Substitutions in a minibinder against a Planctomycetota ferric uptake regulation protein

Target, the ferric uptake regulation protein: MSHLGPHSDSSSADGARSRAASQEEAAPNPRGRTDLPPVPVAVSPTEKFREFLITRGQRLTPERRITVEEVFADHEHFDVETLAERLAAKSDGRRVSRSSVYRHVAAMEEAGLIRKIARQDDRDLYEHSYGYPHHDHLICRETGELIEFRSPELDAILERVAAEHGFRVEGHRLEVYGLSREARKPRPRRHSKLDRV

Starting binder, 79 residues: SGDYDSPGYYERMDKAFKEVQKLAKEFQRELRRDGLSLEMAERFLSRLKSILDKYDMYKNREFQPLLEYLEYAVRVAKQ

In silico complex, binder last:
């Protein structure tokens, strides 16, 4: 799956032309009443997943629907093992086997709904990416505290380095590990409540 | 289990998507039926802003195209 859709080479800088063309064609019809551009329609994460599955010749089965709904019912990030345990233990017709949850989460990542946060332990931690711009993380190695940040200066550095090597940036992932102010105090502070899914 | 009574960001987002999709469909129907008017464009823009405020979704980039679209519709209707 190394080569995704053709849109990577459209460069983000020129995306404005497409949107600007829709707006800058201001009123070629003097009446303008029904000749507006098509109304943009935002879609939910579940609908976005369905659209992706269709491109793969697949359907949004009840298990896939249950999985995406549970992923988006939780906070901004989740632990896949905890999600899989919860769904495998359901007794109300909403059960999804562990192996299916892992497969569905992988498909949701490929669809761009979620993305993996780099971790130093053996747990896979994901966050929602649909509806959010890309961001990077500070991670406390002792408490697991996670701080989201964005830096335009960092983005510019990455673009310059990539260009020097003949690359165009299509994305990046950066995790900065360290110790938070709380973890640097000498008192053994028990866990930051990252045990919530 | 978690806190069932406190909707999180993504639960608010799902509700906002449903209401905004309904609003967009209604605008398209009225536009097709009656054509653009200033009163209509302002009414729908106000309704969209109310939804985004209700769910605290102004920062969600998926709603920005429709917000900008209705602002444009207001400007066109003033001409």

The site ran along a proline- and valine-rich target loop, roughly L36 to S44, and extended to helical P45 and F72 and the loops around H75 and Y130 to P133. The binder met it mainly with helices 1 and 3.

All structures and binding changes here were computed, not measured, and reflect how a structure prediction model judged each variant's interface. Each round started from the best design so far, called the parent.

1. L31->F, F63->L and L66->K together were predicted to diminish binding sharply. In the parent, L31 on helix 1 lay against target T34 and L36, while F63 and L66 on helix 3 met target A42 and P40, respectively. The variant could not be placed reliably and was dropped. A charged lysine facing proline may have been costly, but no substitution was tested alone.

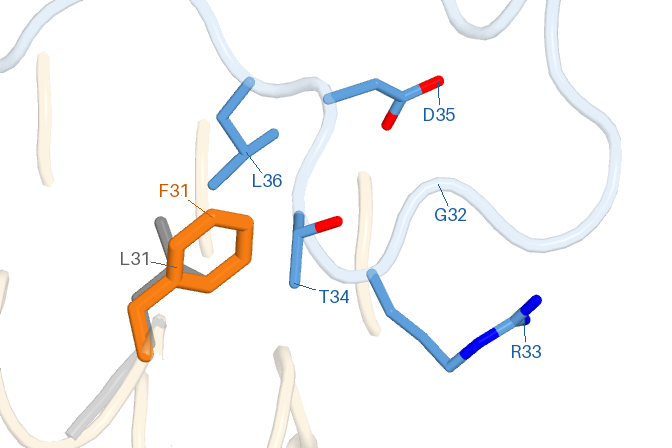
L31->F laid onto the parent's pose, with the old side chain gray, the new one orange and target residues G32 to L36 blue. Dashes in these pictures mark polar contacts in a single prediction; the discussion ignores those that don't recur across predictions.

2. With R61->V and Y72->E, both on helix 3, the modelled interface deteriorated, and the parent stayed. R61 had rested on target P133, and Y72 had grazed target residues including L36 and P37. Valine has less reach than arginine, and glutamate suits nonpolar neighbours poorly, but without a dependable pose these explanations remained guesses.

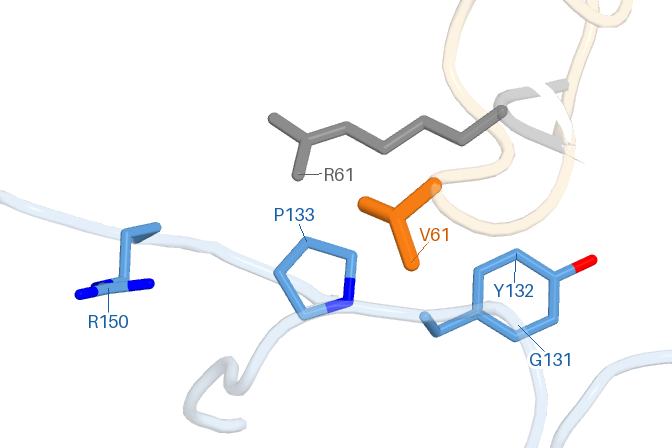
R61->V with target G131, Y132, P133 and R150.

3. Y10->F, F27->W and Y69->V made the modelled interface deteriorate badly and were discarded. On helix 1, Y10 had contacted target H75, E76, H128 and Y132, and F27 had met target V39. Y69 on helix 3 had covered target P37 to P40 and hydrogen-bonded to the P37 backbone. Valine probably could not span that stretch, though the variant's placement was uncertain and any of the three could have contributed.

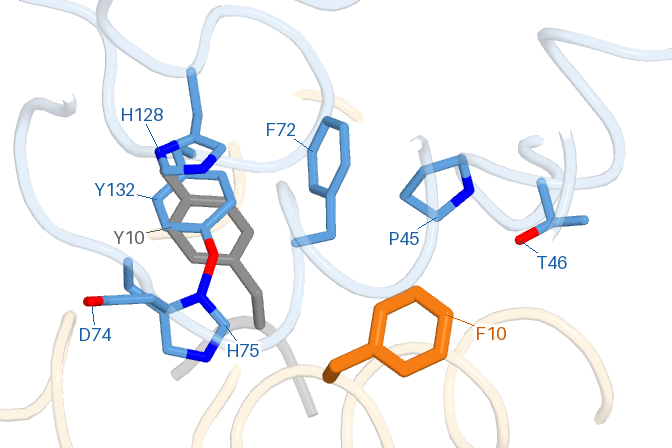
Y10->F with target residues including F72, H75, H128 and Y132.

4. P65->Y, on helix 3, was predicted to boost binding and was carried forward. Proline had sat against target P40, which tyrosine only brushed. The pose shifted, bringing binder A24 and K25 onto target V41, while binder E62 replaced F63 against target A42. Since proline strains helices, the gain may have come from letting the binder settle differently.

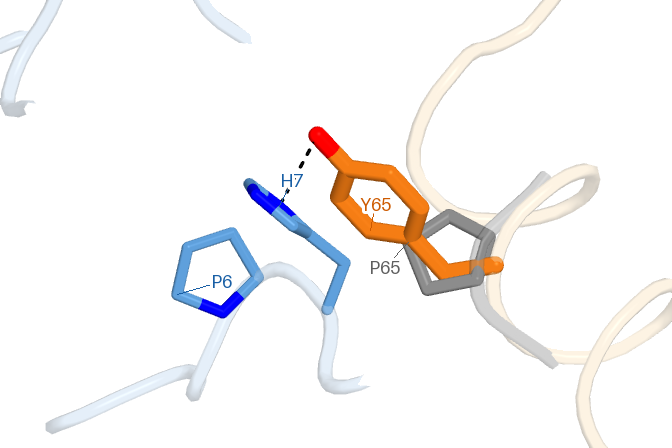
P65->Y with target P6 and H7, the old binder laid onto the new pose.

5. Y69->F left predicted binding essentially unchanged, so tyrosine stayed. In a shifted pose, phenylalanine lost the hydrogen bond to target P37 and the contacts with L36 and P38, but still covered P37, V39 and P40. This suggested that the ring mattered more than its hydroxyl.

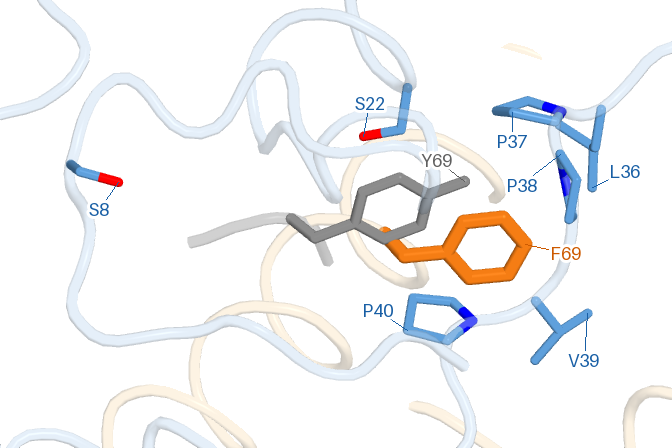
Y69->F with target residues including L36 to P40.

6. After D14->E on helix 1 and Y72->K on helix 3, the modelled interface improved, and both entered the parent. D14 had grazed target S44, whereas the longer E14 also lightly reached P45 and T46. K72 kept tyrosine's contact with target L36, presumably through its hydrocarbon stem. As the pose moved, binder Y9 gained a hydrogen bond to the target G131 backbone, and binder L31 left target T34 and L36. Neither substitution could be credited alone.

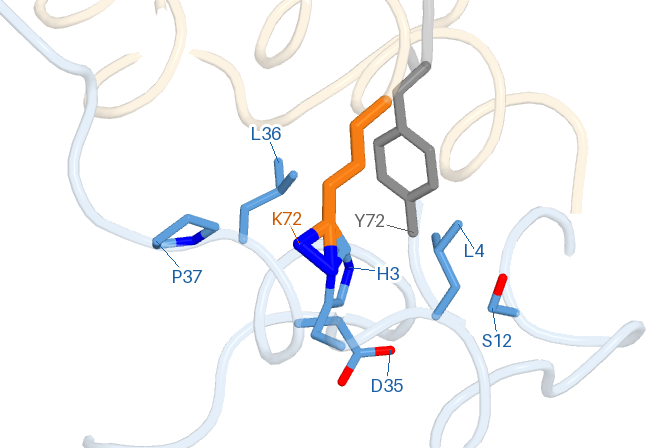
Y72->K with target residues including D35, L36 and P37.

7. E14->D and Q79->K were predicted to diminish binding and were not kept. D14 again skimmed only target S44, the pose shifted, and binder Y9 lost its hydrogen bond to target G131. The binder's terminal position 79 made no lasting contact in either form, so the shorter acid was the likelier cause, though not an isolated one.

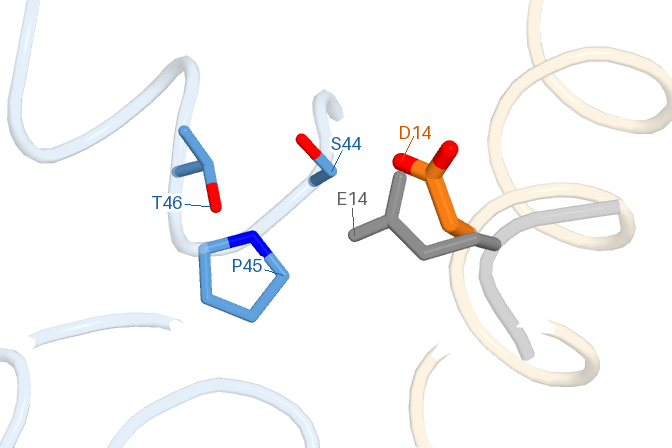
E14->D with target S44, P45 and T46.

8. K25->Q on helix 1 came with Q64->W on helix 3, and the modelled interface deteriorated markedly. Q25 gave up lysine's contact with target V41, and binder A24 also left V41 in the altered pose. W64, like the glutamine before it, found no steady partner. Uncovering V41 plausibly contributed, and the parent was retained.

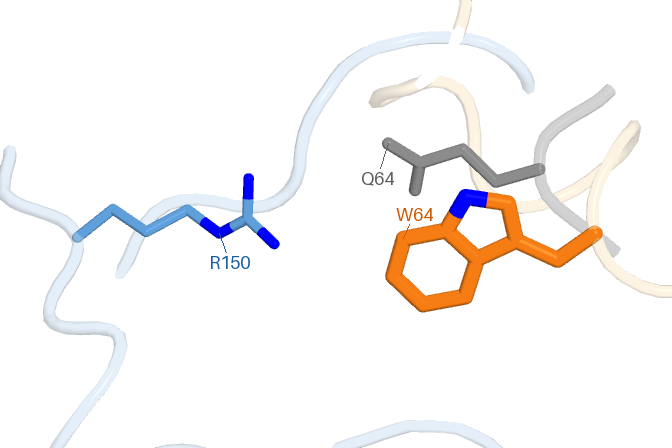
Q64->W with target R150.

9. L36->E, K72->S and V76->Q greatly diminished predicted binding and were rejected. The binder's loop residue L36 had contacted target R33 and L36. Binder K72 had leaned on that same target leucine, with V76 of helix 3 just reaching it. No trustworthy pose emerged, but the polar replacements may have stripped away the leucine's nonpolar cover.

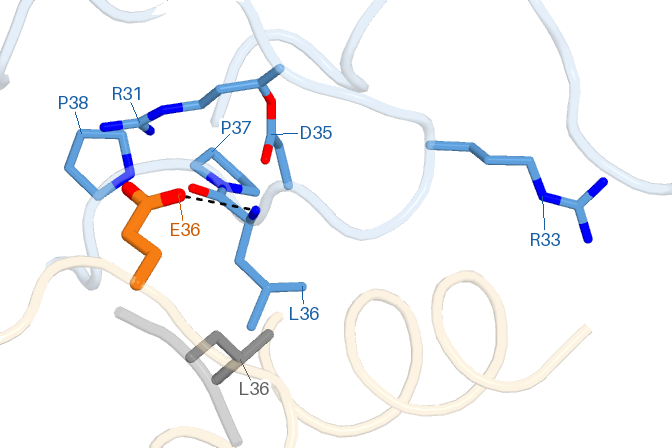
Binder L36->E with target residues including R33, D35, L36 and P37.

10. Y4->D, F17->Y and N60->D were predicted to boost binding, and the variant became the parent. Y17 on helix 1 kept phenylalanine's contacts with target A42 to P45 and added Y130, bridging two target loops. The binder's loop residue D60 still lay on target G131, but the hydrogen bond from this position moved from the G131 backbone to that of Y132. Binder Y9 settled onto target A73 to H75, while binder position 4, in a loop, had no steady contact before or after.

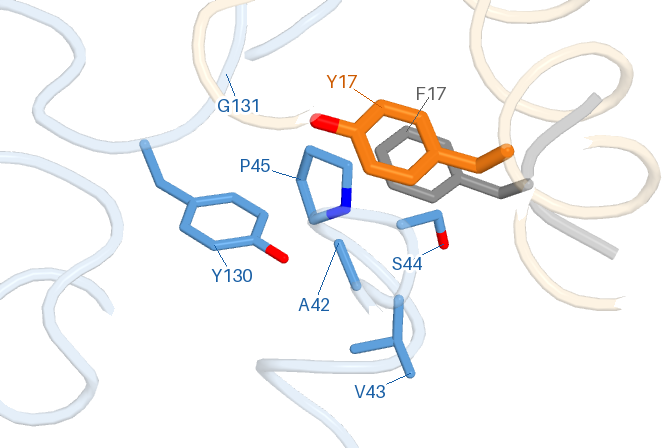
F17->Y with target A42 to P45, Y130 and G131.

11. Y17->F alone caused the modelled interface to deteriorate steeply, so Y17 remained. Phenylalanine held onto target A42 to P45 but lost Y130. The pose shifted, and target Y132 lost both its contact with binder K59 and its hydrogen bond with binder D60. Unlike the hydroxyl at position 69, this one mattered to the prediction, perhaps because it steadied the target's Y130 loop.

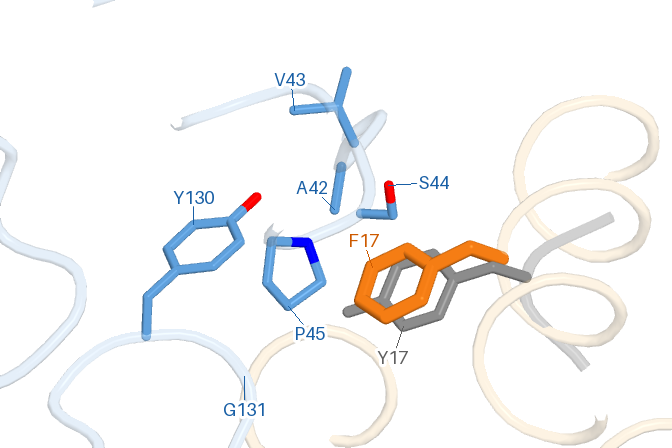
Y17->F with target A42 to P45, Y130 and G131.

12. M13->T, on helix 1, was predicted to diminish binding and was set aside. Methionine had nestled against target P45 and F72, whereas threonine scarcely reached P45. Binder K59 moved from target Y132 to P133, and binder D60 lost its hydrogen bond. A short, polar side chain seemed unable to fill this nonpolar spot.

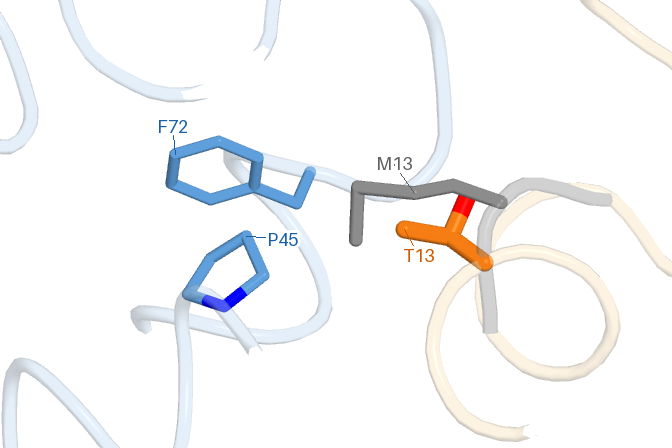
M13->T with target P45 and F72.

13. With E14->R and E62->S, the modelled interface deteriorated severely, and neither was kept. In this parent, E14 hydrogen-bonded to target S44 and T46, but arginine merely brushed target E69. On helix 3, S62 traded glutamate's contacts with target A42 and Y130 for contact and a hydrogen bond with the G131 backbone. The shifted pose even gained a salt bridge from binder R61 to target E148, which apparently did not make up for the losses.

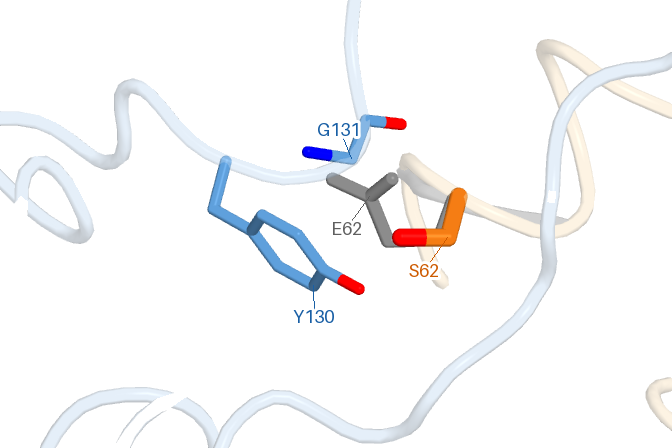
E62->S with target Y130 and G131, the old binder laid onto the new pose.

14. R32->V, on helix 1, was predicted to diminish binding drastically and was dropped. Arginine had only skimmed target A27, yet valine landed on target P45 and E69 in a different pose altogether. The faint original contact did not explain so large a change.

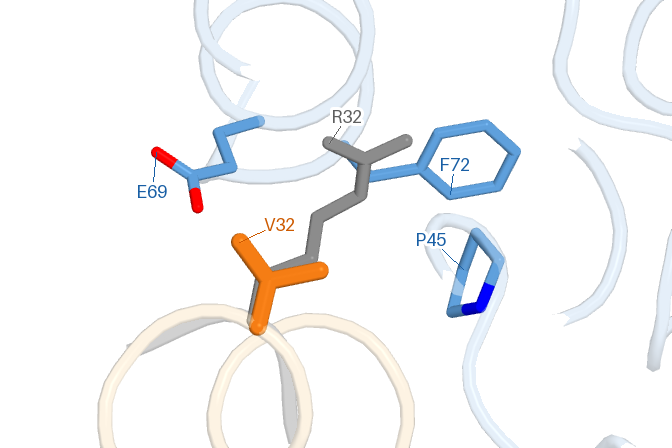
R32->V with target P45, E69 and F72, the old binder laid onto the new pose.

15. Q21->D, R32->Q and D60->N brought a large deterioration in the modelled interface, leaving the parent in place. On helix 1, D21 sat more firmly on target A42 and V43 than glutamine had, while Q32 had no lasting partner. N60 left target G131 and Y132 and only grazed H75 as the pose shifted. Asparagine had held that loop in earlier parents, so it could not simply be blamed.

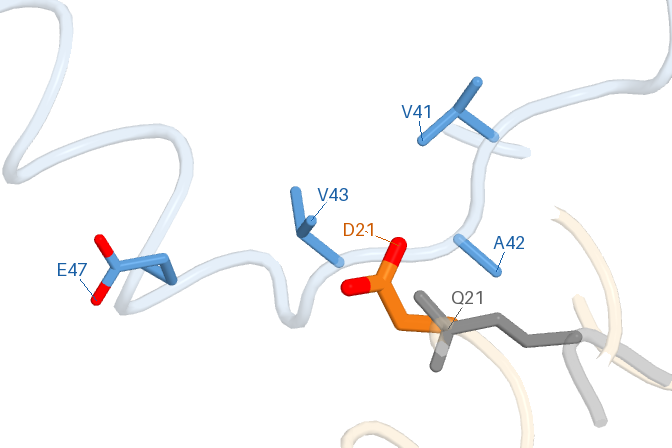
Q21->D with target V41, A42, V43 and E47.

The best design came from round 10 and carried Y4->D, D14->E, F17->Y, N60->D, P65->Y and Y72->K. Its interface was confidently modelled, and its predicted binding was far better than the starting design's.

Final sequence: SGDDDSPGYYERMEKAYKEVQKLAKEFQRELRRDGLSLEMAERFLSRLKSILDKYDMYKDREFQYLLEYLEKAVRVAKQ

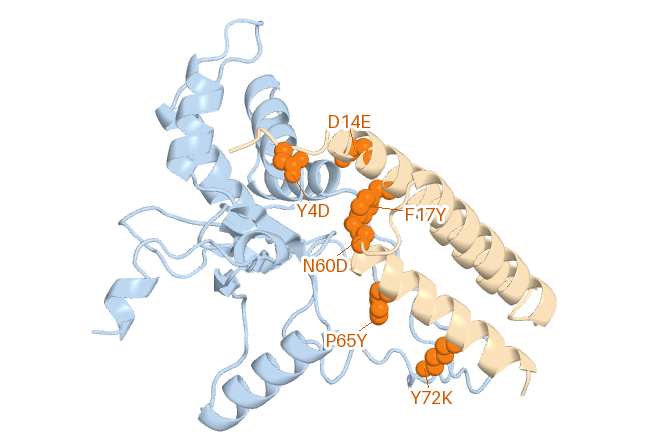
The whole final complex, with the target pale blue, the binder pale orange and side chains that differ from the start as orange spheres.

The predictions favored a binder that covered the target's nonpolar L36 to A42 stretch while also holding its Y130 to Y132 loop. Single substitutions gave the clearest evidence: tyrosine at binder position 17 to bridge the loops, a long nonpolar side chain at 13 against target P45 and F72, and tyrosine over proline at 65. Either tyrosine or phenylalanine served at 69, and arginine was preferred to valine at 32 for unclear reasons.

Combined substitutions gave more tentative support to binder E14 accepting hydrogen bonds from target S44 and T46, binder K25 over target V41, binder L36 and K72 around target L36, and binder D60 and E62 beside the target's Y130 loop. On the same evidence, the predictions favored avoiding a shorter or oppositely charged residue at 14, a small one at 69, and charges in place of the binder's leucines at 36 and 66.